The target is a RatA family toxin of a type II toxin-antitoxin system from Rickettsiaceae, possibly a single domain of the protein.

Target sequence: MHSIHEVRNLPYNSKIIRQVILDIEKYPEFLPWCHHAKILSLDEENHIIAELAISFKGFKEIYKSRIDTDHKGNDYFINVEAISGPFEYLINKWKITDLGDNNSEVDFFIDFKFKSKLLNSFMGMFFTLATKQMVNAFEERVKETCSK

The site is a largely hydrophobic helical surface with an adjoining strand and loops, and the binder is a 125-residue nanobody.

Starting nanobody: EVQLVESGGGLVQPGGSLRLSCAASGVTFRIGLMGWFRQAPGKGREFVATHPLVEGDDRTNYADSVKGRFTISRDNAGNSVYLQMNSLRAEDTAVYYCLFMVLVNEEILEIESYWGQGTQVTVSS

Predicted starting complex, target first:
Amino acid sequence: MHSIHEVRNLPYNSKIIRQVILDIEKYPEFLPWCHHAKILSLDEENHIIAELAISFKGFKEIYKSRIDTDHKGNDYFINVEAISGPFEYLINKWKITDLGDNNSEVDFFIDFKFKSKLLNSFMGMFFTLATKQMVNAFEERVKETCSK
Amino acid sequence: EVQLVESGGGLVQPGGSLRLSCAASGVTFRIGLMGWFRQAPGKGREFVATHPLVEGDDRTNYADSVKGRFTISRDNAGNSVYLQMNSLRAEDTAVYYCLFMVLVNEEILEIESYWGQGTQVTVSS
């Protein structure tokens, strides 16, 4: 079980942040471990089904995720759940709060477990570092998008 | 250059014991993992056990087939592990391979994996 919760205040419009997170097929352009991402379908309740491939040297895994969105007041929610692949479970939650004047709060949560004992053992040892690197990559992508 | 030295294999009767060792050198690291896999003739490599090479971390893992009979441990210097194999059975006969995984660059999450040359364990009457 590997879990992290991180909150950041960003000087960017919440719509751009949501756009970057939901532009799943662009993930290989800026996420260092992702070399494939494809939206497979939209289902009946605004659920996105996507296929992602992640690789580290010596590891390559493909999985499918279900992505659900919701919007309440100033809060936008993006919920991600793995539905196939190497995970016993993967749950990823984003909450983006519009603070006005191109300011946002981004609340990030991830909790996952691999089926493989080897992968869980190894990933548990650098999980915090890997998660921070991923969140930083999203933030840099938002910055690049705002500068265009 | 990373070096792995593994030893301790041999021939043993059913119910006997052996102790395997694996030592890594040639790399400085903060986060690593050592473990054992085995391969019987005509089969793929099977996970056996792992031990972290991180100060203060003793979260070991075992394949169900070896739990209670095998114990993986780390030496005081921290770059070696031992696999104590007790109550050995004929089905434990295999080539045992040491695996060393290490995070060599924390900034880009660069991981390296190294396999030992293997050591034969034979359990026979």

Residues are numbered sequentially along each chain, not by an antibody scheme. On the target, the helical part of the site spans K117 to M134, beside strand residue F56 and loop residues P32, W33, K57 and G58. All structures and effects on binding are computational predictions, not measurements. Each variant is built on, and compared with, the best design so far, called the template.

## Variant 1: G32A and V102A

G32 in CDR1 grazes target M125, and V102 in CDR3 grazes target F122. With both swapped for alanine, the variant comes out ahead in the prediction and becomes the template. Both contacts stay marginal. Elsewhere, binder L33 gains packing on target L118 and binder N61 on target K117, while binder E107 loses a backbone hydrogen bond to target Q133. The alanines may help seat their neighbours, but neither can be credited alone.

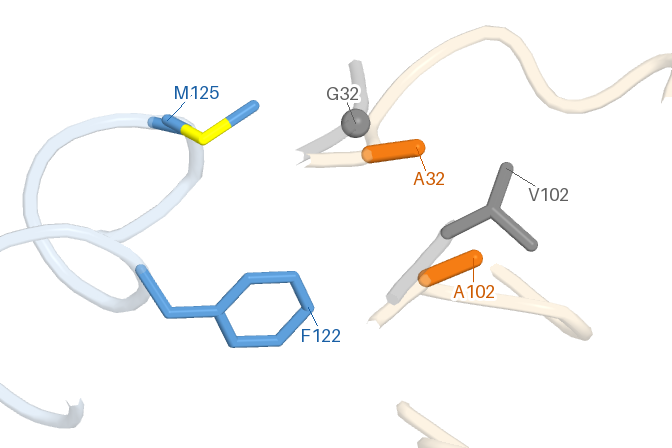
G32A and V102A beside target F122 and M125, with old side chains in gray, new ones in orange and target residues in blue. The close-ups each come from a single predicted structure, whose polar contacts are dashed; the description keeps to bonds found in a majority of the models.

## Variant 2: R59N and S113D

R59 in CDR2 lightly touches target G124, while S113 in CDR3 has no stable contact. The double swap comes out far behind in the prediction. No reliable pose emerges, so contacts cannot explain the loss or assign it to either swap.

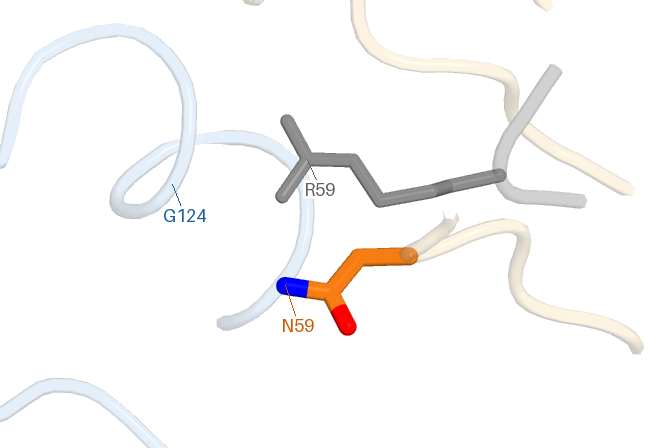
R59N shown with target G124.

## Variant 3: I31Y

I31 in CDR1 rests against target M125 and F126. Tyrosine comes out ahead in the prediction and is carried forward. It keeps both partners, while in CDR3 L109 gains a backbone hydrogen bond to target W33 and I111 packs against that same tryptophan. A large aromatic ring plausibly covers the methionine and phenylalanine more fully than isoleucine does.

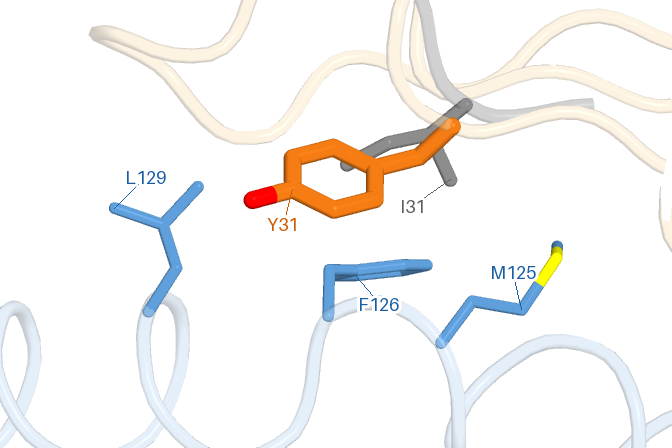
I31Y with target M125, F126 and L129.

## Variant 4: A102S

Binder A102, in marginal contact with target F122, becomes serine. The prediction puts this variant behind the template. Serine touches F122 just as lightly, but binder L109 trades target P32, Q133 and its hydrogen bond to W33 for F56 and F126. Binder R59 gains a hydrogen bond to the target G124 backbone. The added hydroxyl may disturb how CDR3 sits.

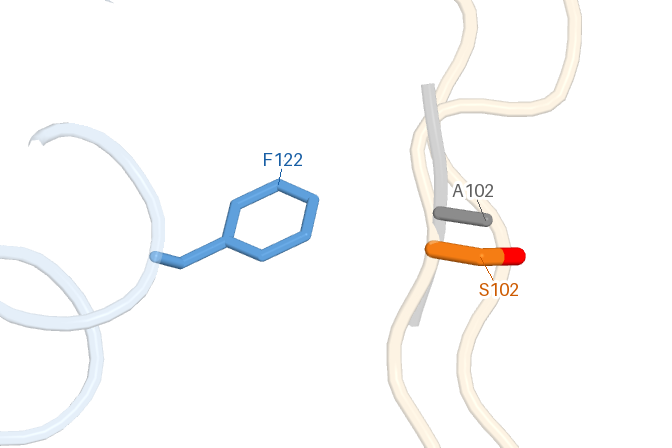
A102S next to target F122.

## Variant 5: L99H

L99 in CDR3 packs against target L118. With histidine here, the design comes out behind in the prediction. H99 still meets L118, while binder L109 loses target P32. A polar ring may be a poorer partner for leucine, though the retained contact leaves this explanation tentative.

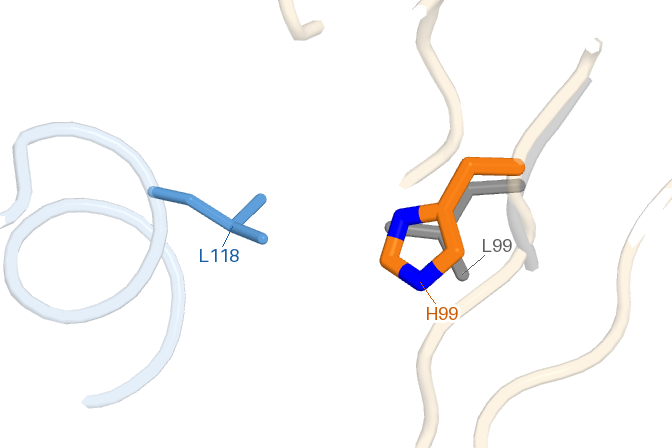
L99H next to target L118.

## Variant 6: I111R

I111 in CDR3 lies against target W33, F56 and F122. Arginine falls behind in the prediction. It keeps F122 and hydrogen bonds to the target G58 backbone, but gives up the other two rings, and binder L109 loses target P32 and its bond to W33. New hydrogen bonds, including ones from binder R59 and N61, apparently do not repay the lost nonpolar packing.

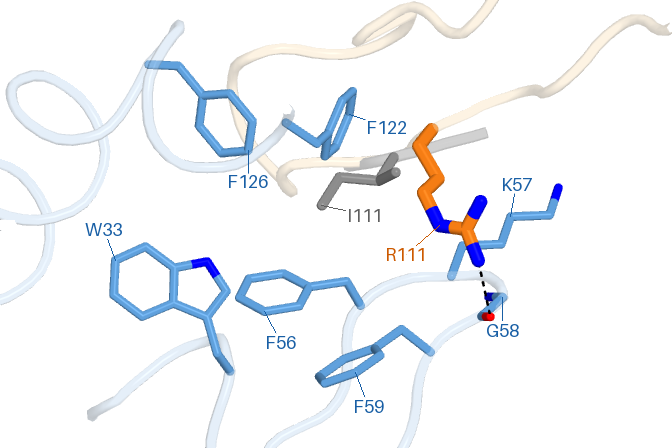
I111R among target residues including W33, F56, G58 and F122.

## Variant 7: L103V

L103 in CDR3, which packs against target F126, is shortened to valine. The template stays ahead in the prediction. Valine still reaches F126, and packing is added between binder P52 and target M125 and between binder L109 and target L129. The contacts do not explain the setback, although leucine's longer reach may give a closer fit.

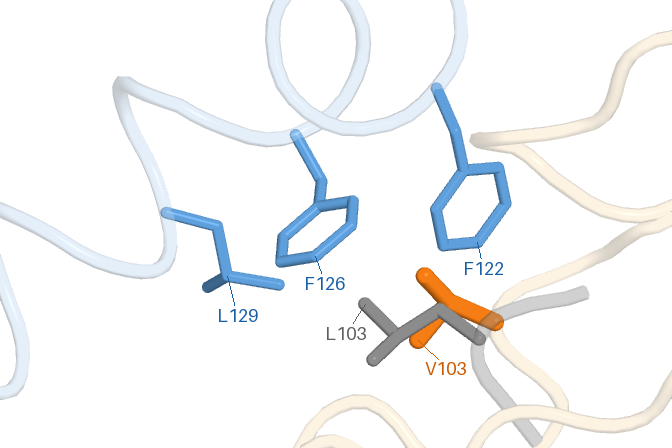
L103V with target F122, F126 and L129.

## Variant 8: F29Y and S113R

Neither F29 in CDR1 nor S113 in CDR3 has a lasting target contact. The pair of swaps comes out about level in the prediction, and the template is kept. Y29 stays off the target, whereas R113 hydrogen bonds to the target G58 backbone and binder E110 meets target K57. Binder L109 shifts from target P32, W33 and Q133 to F56 and F126, so gains and losses may cancel.

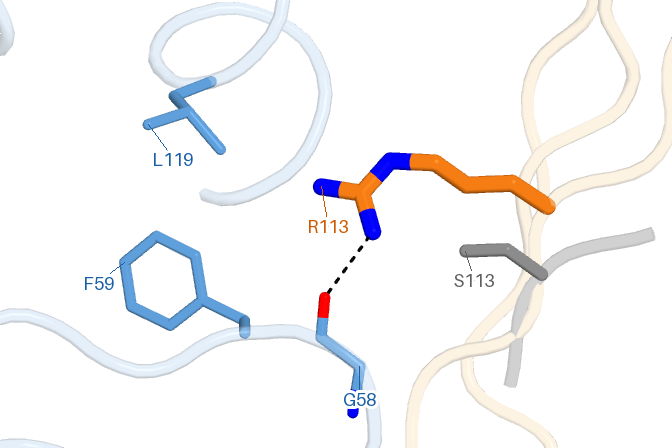
S113R with target G58, F59 and L119.

## Variant 9: A32W

Binder A32, which only brushes target M125, becomes tryptophan. This variant lands far behind in the prediction. The large ring still hardly touches M125. Binder T50 gains packing on target S121, but binder L33 loses target L118, and binder L109 loses target P32 and its bond to W33. Bulk here probably displaces neighbours without adding useful surface.

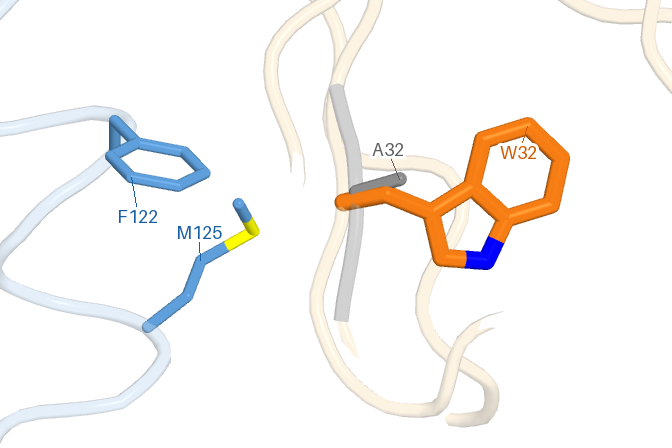
A32W beside target F122 and M125.

## Variant 10: Y31H

Binder Y31 covers target M125 and F126. Histidine in its place comes out far behind in the prediction. It keeps F126 but exchanges packing on M125 for a hydrogen bond to that residue's backbone, and binder L109 loses target P32. The smaller, more polar ring seems a poor match for this hydrophobic patch.

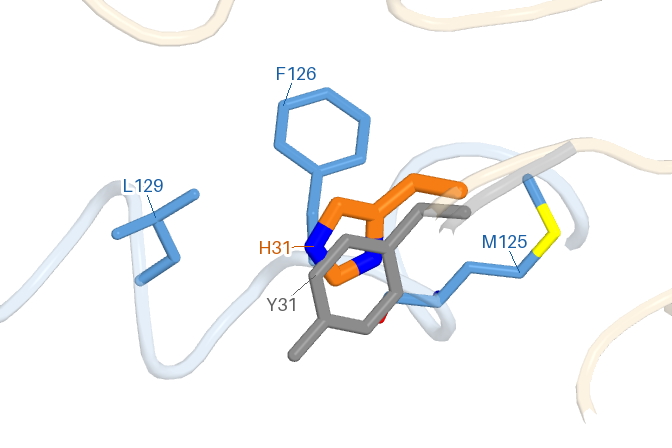
Y31H with target M125, F126 and L129.

## Variant 11: F29Y and L99H

Binder F29 has no steady partner on the target, and binder L99 lies against target L118. Together the swaps roughly tie with the template in the prediction and are not adopted. Y29 makes no stable contact, H99 only skims L118, and binder M101 moves from target L118 to L119. Since L99H alone falls behind, F29Y may offset it, but the contacts do not show how.

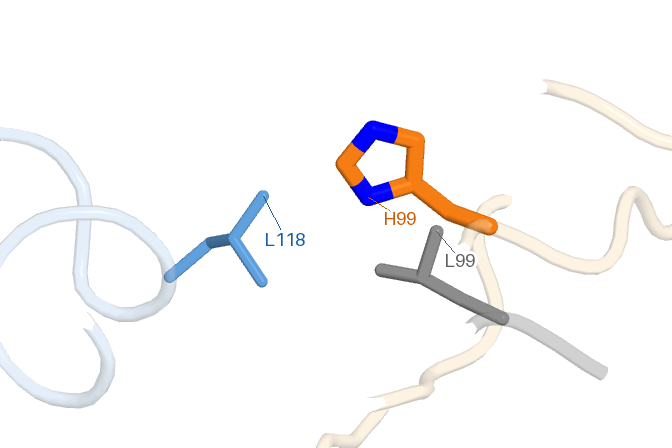
L99H shown with target L118.

## Variant 12: L109S and E112D

In CDR3, L109 packs against target P32, W33, A130 and Q133 and makes a backbone hydrogen bond to W33, while E112 lies along target K57 and forms a salt bridge with it. Swapping both leaves the design far behind in the prediction. S109 merely grazes K57, and D112 has no steady contact. Serine probably cannot fill the leucine's nonpolar niche, and aspartate may be too short for the salt bridge, but their shares of the loss cannot be separated.

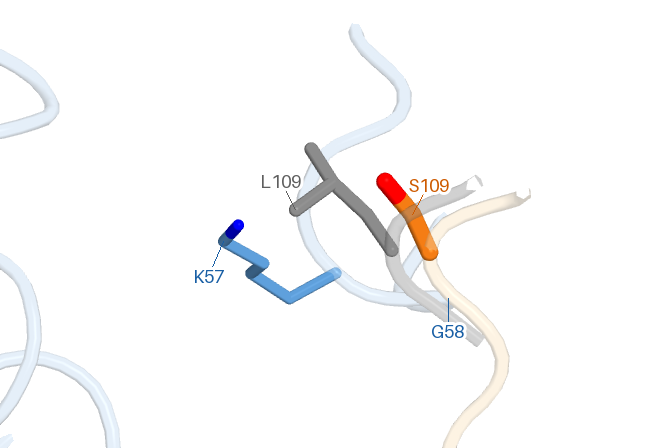
L109S near target K57 and G58, with the old binder laid onto the new pose.

## Variant 13: I108T

I108 in CDR3 makes no consistent contact with the target. Threonine comes out ahead in the prediction and joins the template. It just touches target P32, and other contacts are unchanged, so they offer little explanation. A smaller, polar side chain may simply suit this loop position better.

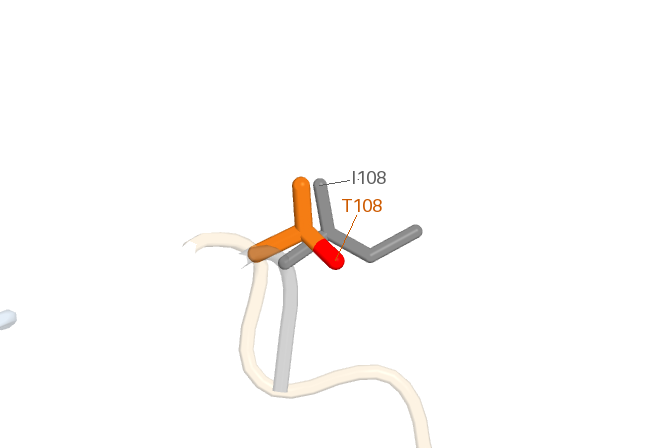
I108T, with no target residue near enough to be drawn.

## Variant 14: E106D

E106 in CDR3 packs against target L129 and makes a backbone hydrogen bond to target Q133. The prediction places aspartate behind the template. Both interactions and the charge persist, leaving the cause unclear. Glutamate's extra methylene may offer L129 more nonpolar surface.

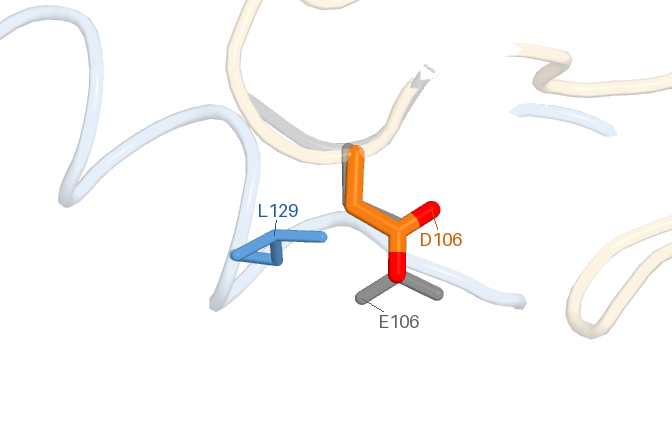
E106D next to target L129.

## Variant 15: Y31T

Binder Y31, lying over target M125 and F126, becomes threonine. The variant trails far behind in the prediction. T31 retains both partners, but binder L33, M101 and L109 lose target L118, F56 and P32, respectively. New contacts, including a salt bridge from binder E110 to target K57, do not compensate. Threonine is probably too small to support the same seating.

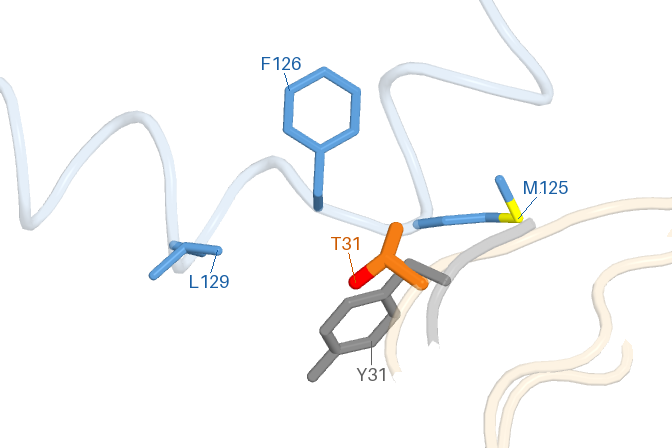
Y31T with target M125, F126 and L129.

## Variant 16: Y31M

Methionine replaces binder Y31, the partner of target M125 and F126. It comes out far behind in the prediction. M31 packs against target F126 and L129, leaving M125. Binder M101 loses target F56, while binder L109 gains it at the expense of target P32 and the bond to W33. Hydrophobicity alone appears insufficient, which suggests that tyrosine's broad, rigid ring matters.

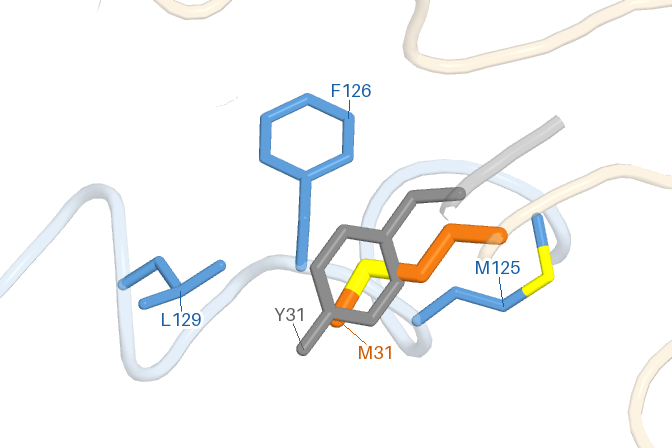
Y31M with target M125, F126 and L129.

## The resulting design

The best design is variant 13, which carries I31Y, G32A, V102A and I108T. It comes out far ahead of the starting nanobody in the prediction, and its interface is modelled with moderate confidence.

Final nanobody: EVQLVESGGGLVQPGGSLRLSCAASGVTFRYALMGWFRQAPGKGREFVATHPLVEGDDRTNYADSVKGRFTISRDNAGNSVYLQMNSLRAEDTAVYYCLFMALVNEETLEIESYWGQGTQVTVSS

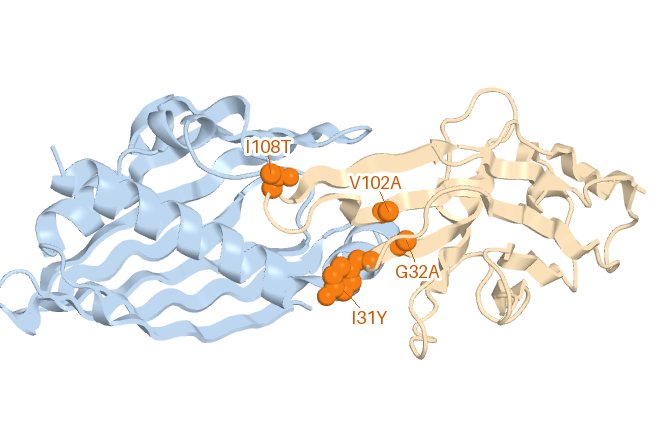
The whole final complex, with the target in pale blue, the binder in pale orange and side chains that differ from the start as orange spheres.

## What the predictions favor

The predictions favor close nonpolar coverage of the target's helical surface and nearby aromatic residues. The clearest preference is for tyrosine at binder position 31, over target M125 and F126. In CDR3, they favor leucine at 103 against target F126, isoleucine at 111 against target W33, F56 and F122, and glutamate at 106 beside target L129. Binder L109, by target P32 and W33, and binder E112, paired with target K57, appear important, although they are tested only together.

Binder L33, F37, F47, L99 and M101 surround target L118. Polar contacts complete the modelled interface, with binder T50 and N61 bonding to target S121, and binder Y62 and D64 to target K117. Of these positions only 99 is varied, and histidine brings no advantage over leucine.

At the binder's margins, the favored design has alanine at 32 and 102 and threonine at 108. The predictions argue against tryptophan at 32, serine at 102, arginine at 111, shorter side chains at 103 or 106, smaller or more flexible ones at 31, and R59N combined with S113D. In these models, a new hydrogen bond or salt bridge does not put a variant ahead when established hydrophobic packing is lost along with it.